# Lab notebook: a minibinder for a DUF4188 domain face

The target is a DUF4188 domain-containing protein from Alphaproteobacteria.

Target sequence: MQGEVARRVTVNVSAWPDMVMVLLGFRVGALRGLPSFLSIGRGLAAIRRSPPDGLLHSDGGLYAWNHVGIRQYWRDLESLEAFTRSEPHGGWWREFLADRHGNGFWHEAYSARGGMEAIYVDMPEPPGLGAFAPPMAAQGRMLSSRGRLGR

The site joins two kinds of surface. One is helical, with greasy Leu31, Leu34, Phe37, Leu38 and Leu44 set among the arginines Arg32, Arg42 and Arg48. The other is a strand region running from Ser58 to Arg71, with Asp59, two glycines, Leu62 and, in a nearby loop, Trp65. A binder must cover the oily patches, offer partners to the charges, and line up with exposed strand backbone.

The starting binder is a 92-residue minibinder.

Starting binder sequence: RRPLLSDFSPEEKRRLKRALRKFLKALEEAEEEYERNGGDNPSPPLVFVRFSSEELDILLRGMTAYLIENGGDDPESVDLPRRKLQAFVDSV

Its helix 2 lies over the target's helical patch, a loop around residues 48 to 51 runs along the strand, and a later loop, residues 72 to 80, reaches Leu31 and Trp65. Structures and outcomes here are all computed, not measured: each binding change reflects how favorably a structure prediction model rates that variant's interface. This binder is the first template.

## Trial 1: Phe23 to Arg with Glu76 to Lys

Together, Phe23 to Arg and Glu76 to Lys appear to impair predicted binding severely. In the template, helix 1 Phe23 packs against the target's Leu62, Ala64 and Trp65, while loop residue Glu76 forms a salt bridge with target Arg32. With both swaps, the model finds no placement it trusts. Charge in a greasy pocket and like charge near Arg32 could each contribute; the pair cannot say which matters. The template stands.

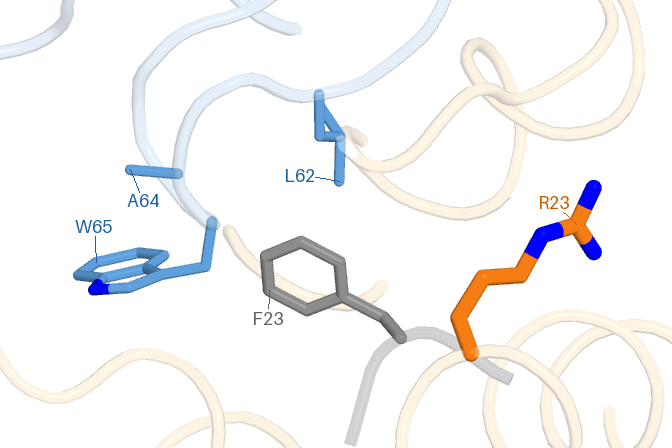
Phe23 to Arg laid onto the earlier design's pose, old side chain gray and new one orange, with target Leu62, Ala64 and Trp65 in blue. In every panel, a dashed line is a polar contact in that particular model; only those that persist from model to model count as bonds in the text.

## Trial 2: Phe23 to Met

Our model suggests that Phe23 to Met greatly hinders recognition of the target. The same contacts with Leu62, Ala64 and Trp65 are at stake, and again no reliable pose emerges. Methionine is greasy too, so oiliness alone seems insufficient here; the flat aromatic ring probably matters. The template is unchanged.

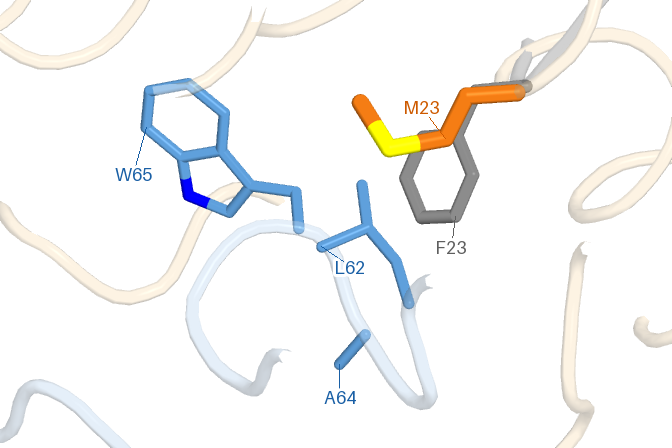
Phe23 to Met, with target Leu62, Ala64 and Trp65.

## Trial 3: Leu56 to Ala

Once Leu56 to Ala is made, the interaction with the target is predicted to be badly undermined. Leu56, on helix 2, touches the target's Leu44, Gly60, Gly61, Leu62 and Val68, bridging helix and strand. The alanine variant has no dependable pose. The likely reason is size: alanine is too small to fill that space. The template stays.

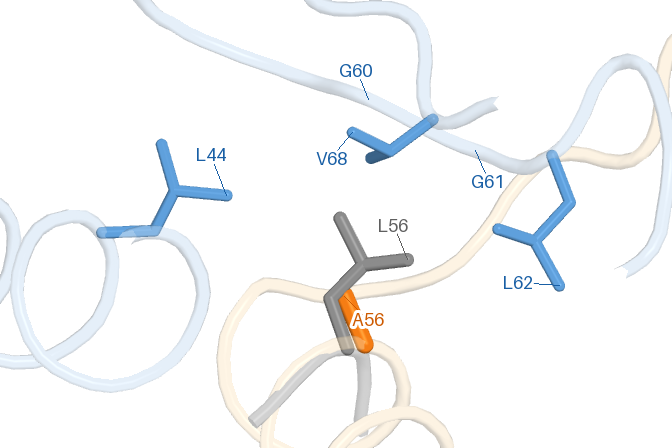
Leu56 to Ala laid onto the earlier design's pose, with target Leu44, Gly60, Gly61, Leu62 and Val68.

## Trial 4: Arg50 to Lys

Arg50 to Lys appears to have no real effect on predicted binding. The template's Arg50, in the strand-facing loop, sits near target Arg71, a like charge. Lys50 remains near Arg71 but also packs against Asp59 and forms a salt bridge with it. That attraction may be offset by the lingering repulsion. The template is kept.

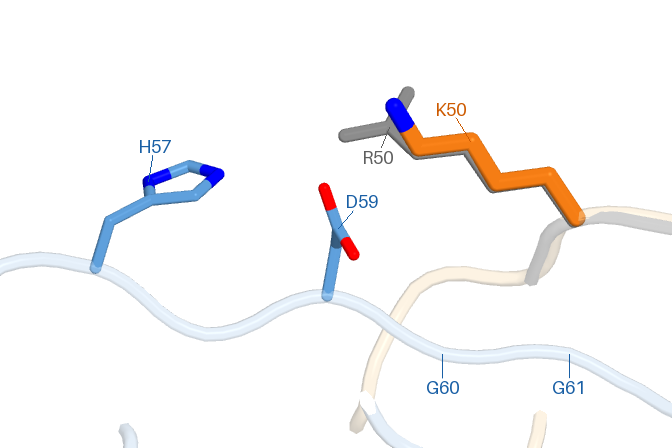
Arg50 to Lys, with target His57, Asp59, Gly60 and Gly61.

## Trial 5: Phe48 to Gln with Ile68 to Trp

Our model suggests that Phe48 to Gln plus Ile68 to Trp hinders recognition of the target. Phe48, in the loop, packs on the target's Gly61, Leu62 and Tyr63; Ile68, on helix 2, only grazes Leu34. Neither new residue has a confidently placed contact. Swapping an aromatic for a polar side chain at 48 is a plausible cost, but bulky Trp68 may share the blame. The template holds.

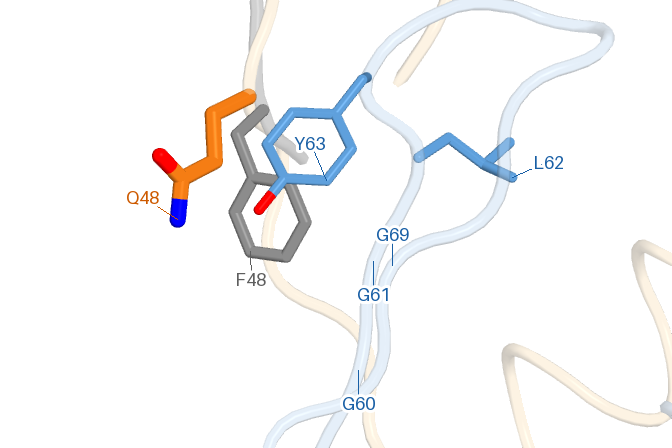
Phe48 to Gln, with target Gly60, Gly61, Leu62, Tyr63 and Gly69.

## Trial 6: Glu76 to Lys

Once Glu76 to Lys is made, the interaction with the target is predicted to be about as good as the template's. The salt bridge to target Arg32 disappears and Lys76 makes no lasting contact. Elsewhere, binder Met63 gains packing on Phe37 and Leu85 on Trp65, which may compensate. Since this swap is tolerated alone, Phe23 to Arg looks like the heavier burden in trial 1. The template remains.

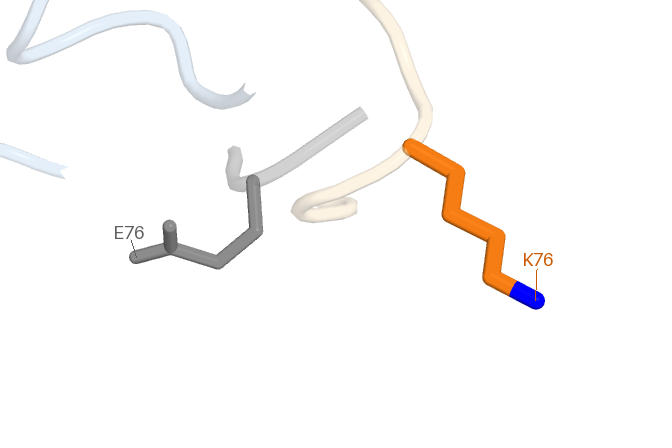
Glu76 to Lys, with the old binder laid onto the new pose; no target residue is close enough to be drawn.

## Trial 7: Arg50 to His with Arg61 to Trp

Arg50 to His and Arg61 to Trp together appear to leave predicted binding unchanged. His50 makes only slight contact with target Asp59, Gly60 and Gly61, and Arg71 is no longer a close like charge. On helix 2, Trp61 packs on Leu38 just as Arg61 did. That shared contact may help explain the tie, though offsetting effects cannot be excluded. The template carries on.

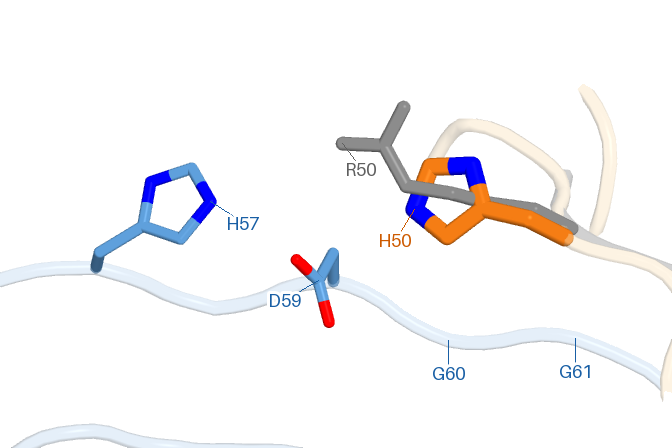
Arg50 to His, with target His57, Asp59, Gly60 and Gly61.

## Trial 8: Glu54 to Asp

Our model suggests that Glu54 to Asp does not noticeably affect recognition of the target. Glu54, on helix 2, both packs on target Arg48 and forms a salt bridge with it. The shorter Asp54 loses the packing but keeps the salt bridge, so the negative charge is probably the feature that counts. The template is retained.

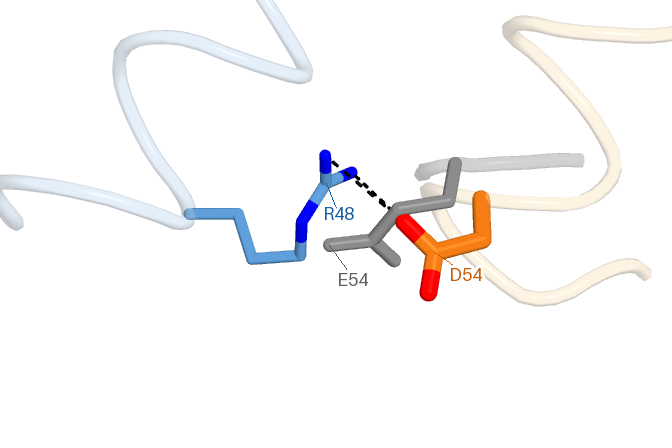
Glu54 to Asp, with target Arg48.

## Trial 9: Val49 to Leu with Glu76 to Leu

Once Val49 to Leu and Glu76 to Leu are made, the interaction with the target is predicted to be severely undermined. Val49 pairs with Leu62 through a backbone-to-backbone hydrogen bond, and Glu76 holds Arg32; neither contact survives in a trusted pose. Losing the Glu76 charge was tolerated in trial 6, so that loss alone is a poor explanation. The two leucines remain unseparated. The template stays put.

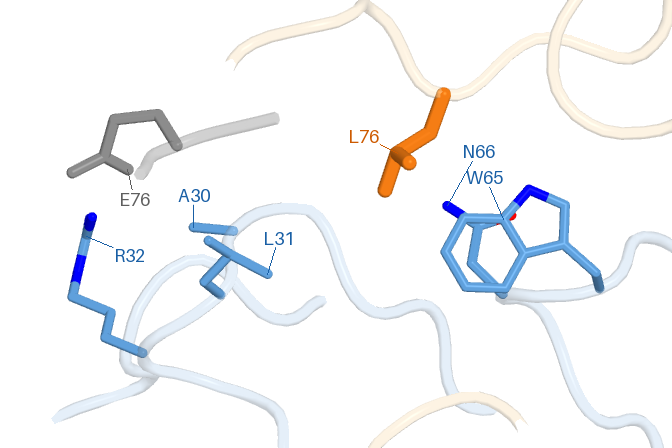
Glu76 to Leu laid onto the earlier design's pose, with target Ala30, Leu31, Arg32, Trp65 and Asn66.

## Trial 10: Gly72 to Val

Gly72 to Val appears to improve predicted binding greatly. Neither Gly72 nor Val72 has a steady contact with the target, so the benefit is indirect. Farther along the loop, Pro75 now packs on target Leu31, and Val78 gains a backbone-to-backbone hydrogen bond with Gly29. Valine is less flexible than glycine and may steady the loop. This variant becomes the template.

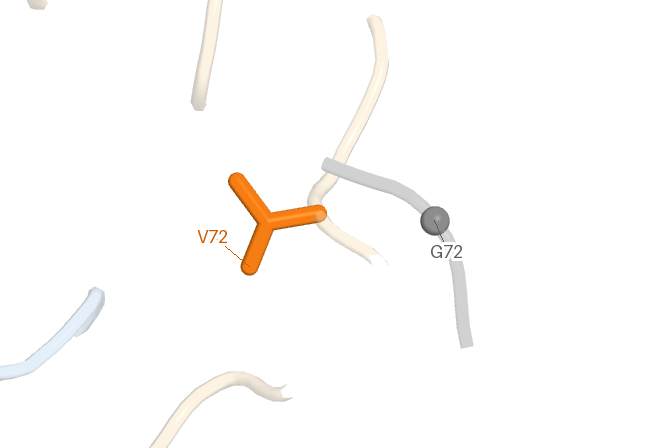
Gly72 to Val; no target residue is close enough to be drawn.

## Trial 11: Phe23 to Tyr

Our model suggests that Phe23 to Tyr does not appreciably affect recognition of the target. Tyr23 keeps the packing on Leu62, Ala64 and Trp65, and its side chain adds a hydrogen bond to the backbone of Trp65. The retained ring fits the tie; why the extra bond brings no gain is not clear from the contacts. The Val72 template continues with Phe23.

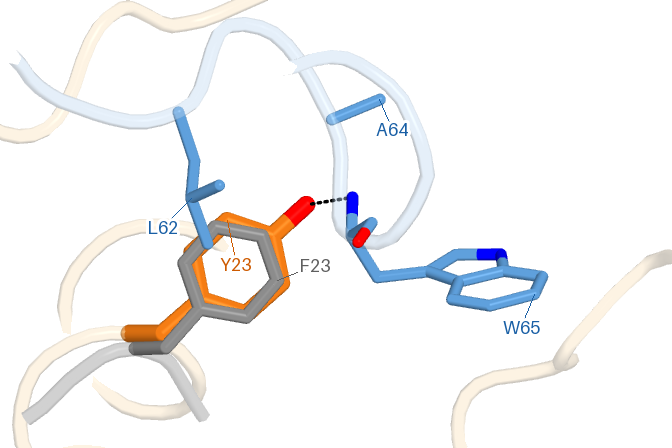
Phe23 to Tyr, with target Leu62, Ala64 and Trp65.

## Trial 12: Leu60 to Ile

Once Leu60 to Ile is made, the interaction with the target is predicted to be strengthened. Leu60, on helix 2, packs on the target's Phe37, Ile40 and Val68. Ile60 keeps Phe37 and Val68 but trades Ile40 for Leu38. The two side chains are equally greasy, so a better fit of shape is the likeliest reading. Ile60 joins Val72 in the new template.

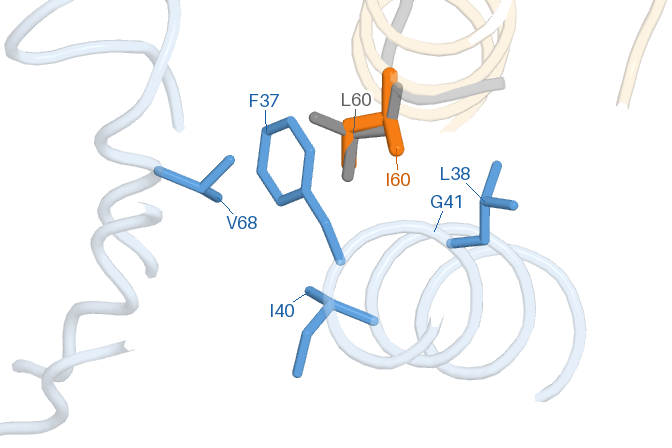
Leu60 to Ile, with target Phe37, Leu38, Ile40, Gly41 and Val68.

## Trial 13: Ile60 to Asp with Val78 to Gln

Ile60 to Asp and Val78 to Gln together appear to impair predicted binding drastically. Ile60 covers Phe37, Leu38 and Val68; Val78 packs around Val28 to Leu31 and Trp65 and has a backbone bond to Gly29. No credible pose remains. Both swaps put polar groups against greasy surface, a likely but unapportioned cost. The template is not replaced.

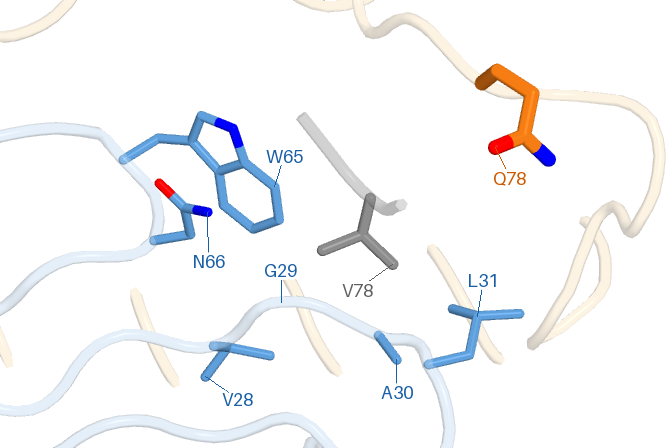
Val78 to Gln laid onto the earlier design's pose, with target Val28, Gly29, Ala30, Leu31, Trp65 and Asn66.

## Trial 14: Asp57 to Asn

Our model suggests that Asp57 to Asn leaves recognition of the target essentially as it was. On helix 2, both residues pack on target Gly41. They are nearly the same size, and the lost negative charge had no salt bridge to the target, which suits the tie. The template keeps Asp57.

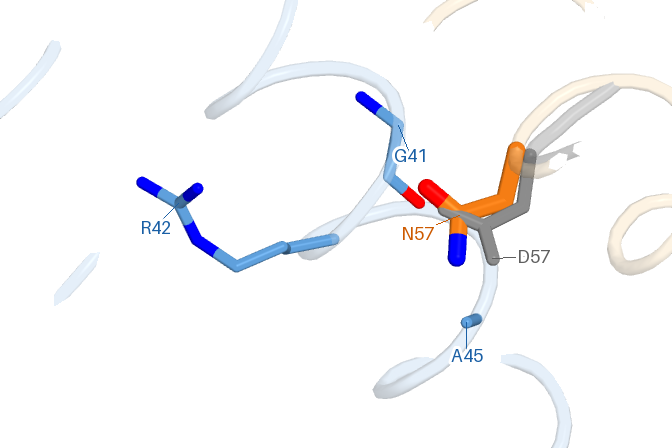
Asp57 to Asn, with target Gly41, Arg42 and Ala45.

## Trial 15: Phe51 to Ala

Once Phe51 to Ala is made, the interaction with the target is predicted to be heavily undermined. Ala51 keeps the backbone-to-backbone hydrogen bond with Gly60 but loses the packing on Gly61 and Leu62. Small gains elsewhere, Leu46 on Tyr63 and Leu56 on Val68, do not make up for it. The backbone bond evidently is not enough; the large ring probably is needed. The template endures.

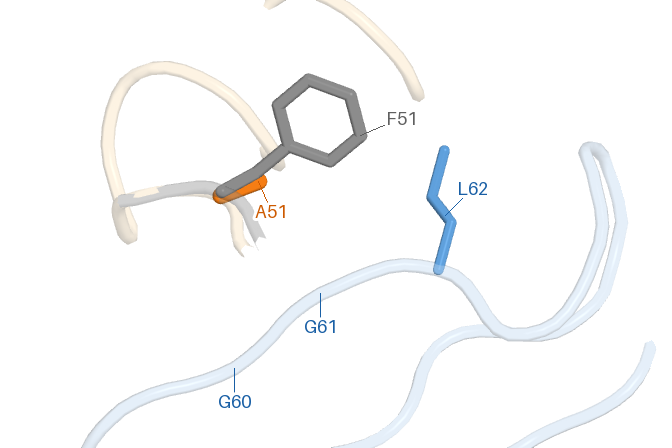
Phe51 to Ala, with target Gly60, Gly61 and Leu62.

## Trial 16: Ile60 to Arg

Ile60 to Arg appears to impair predicted binding profoundly. The packing on Phe37, Leu38 and Val68 gives way to a variant the model cannot place with confidence. This time position 60 is tested alone, and the likely problem is a charged side chain facing a greasy patch. The template retains Ile60.

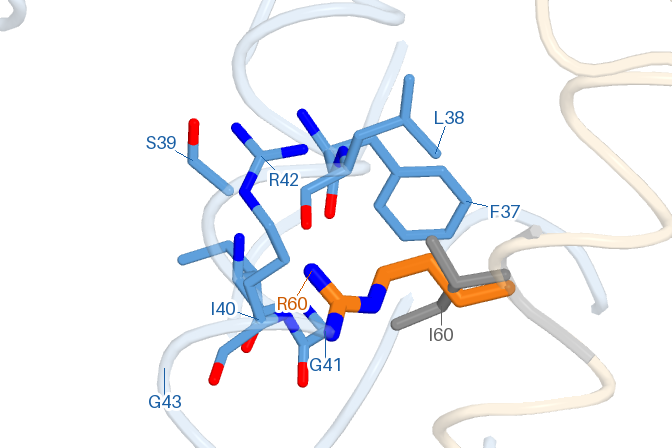
Ile60 to Arg laid onto the earlier design's pose, with target Phe37, Leu38, Ser39, Ile40, Gly41, Arg42 and Gly43.

## Trial 17: Pro75 to Gln

Our model suggests that Pro75 to Gln hinders recognition of the target. Pro75 packs on Leu31 and bonds to it backbone to backbone. Gln75 merely skims Arg27 and Gly29, while the Glu76 salt bridge and the Val78 backbone bond vanish. New contacts from Arg50, Ser53 and Met63 do not compensate. Proline's rigidity may help hold this loop in place. The template persists.

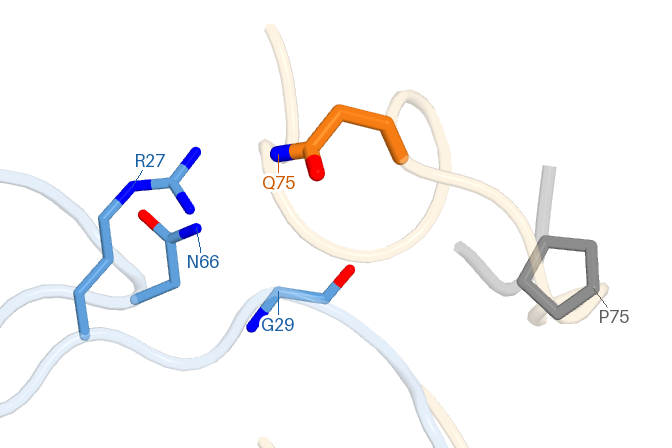
Pro75 to Gln, with the old binder laid onto the new pose and target Arg27, Gly29 and Asn66.

## Trial 18: Ser53 to Phe with Met63 to Phe

Once Ser53 to Phe and Met63 to Phe are made, the interaction with the target is predicted to be strengthened. Both sit on helix 2. Ser53 touches only Arg48, whereas Phe53 packs on Leu44, Arg48, Ser58 and Asp59. Met63 packs on Trp65; Phe63 adds Leu62. Asp79 also gains a hydrogen bond to Trp65, though Val78 loses packing on Gly29. Larger aromatic surface is a plausible reason, but the pair's shares are unknown. This variant becomes the template.

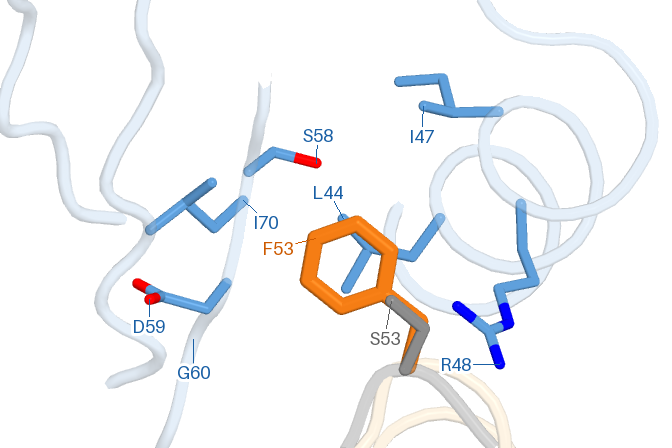
Ser53 to Phe, with target Leu44, Ile47, Arg48, Ser58, Asp59, Gly60 and Ile70.

## The final design

The last template is the best design overall, predicted to be far better than the start. It carries Ser53 to Phe, Ile in place of Leu60, Met63 to Phe and Gly72 to Val.

Final binder sequence: RRPLLSDFSPEEKRRLKRALRKFLKALEEAEEEYERNGGDNPSPPLVFVRFSFEELDILIRGFTAYLIENGVDDPESVDLPRRKLQAFVDSV

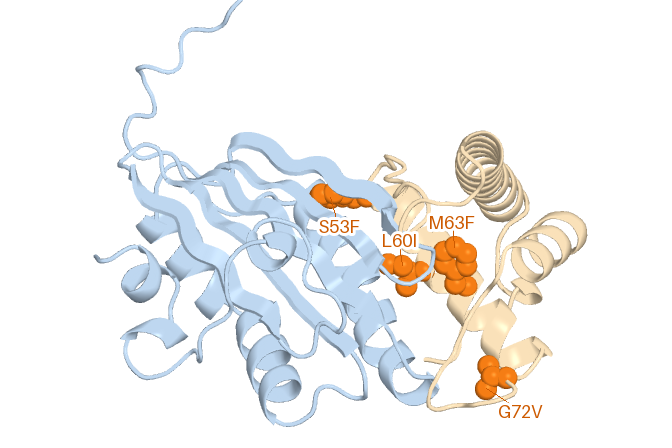
The whole final complex, target pale blue and binder pale orange, with side chains that differ from the start as orange spheres.

## What this target wants from a binder

The predictions favor an aromatic at binder position 23, where Phe and Tyr tie and Met fails, and a large ring at 51, where Ala fails despite keeping its backbone bond. They favor Leu over Ala at 56, and a greasy, well-shaped residue at 60: Ile beats Leu, and Arg is ruinous. Phe at 53 and 63 helps as a pair. Phe48 probably matters too, though its only test came with another swap.

In the later loop, Val72 is favored over Gly and Pro75 over Gln, which hints that a steadier loop suits the site. Val78 is best left greasy, with the caution that its swap was tested only alongside a damaging one at 60.

Charge matters less evenly. An acid at 54, long or short, keeps its partner in target Arg48. Position 50 tolerates Arg or Lys, and His alongside Trp61; position 57 accepts Asp or Asn; and position 76 tolerates Lys despite losing the salt bridge to Arg32. Leu at 49 and 76 together is best avoided. Above all, the predictions advise against placing charge over the target's Phe37 and Leu38, or trimming the side chains that cover Leu62.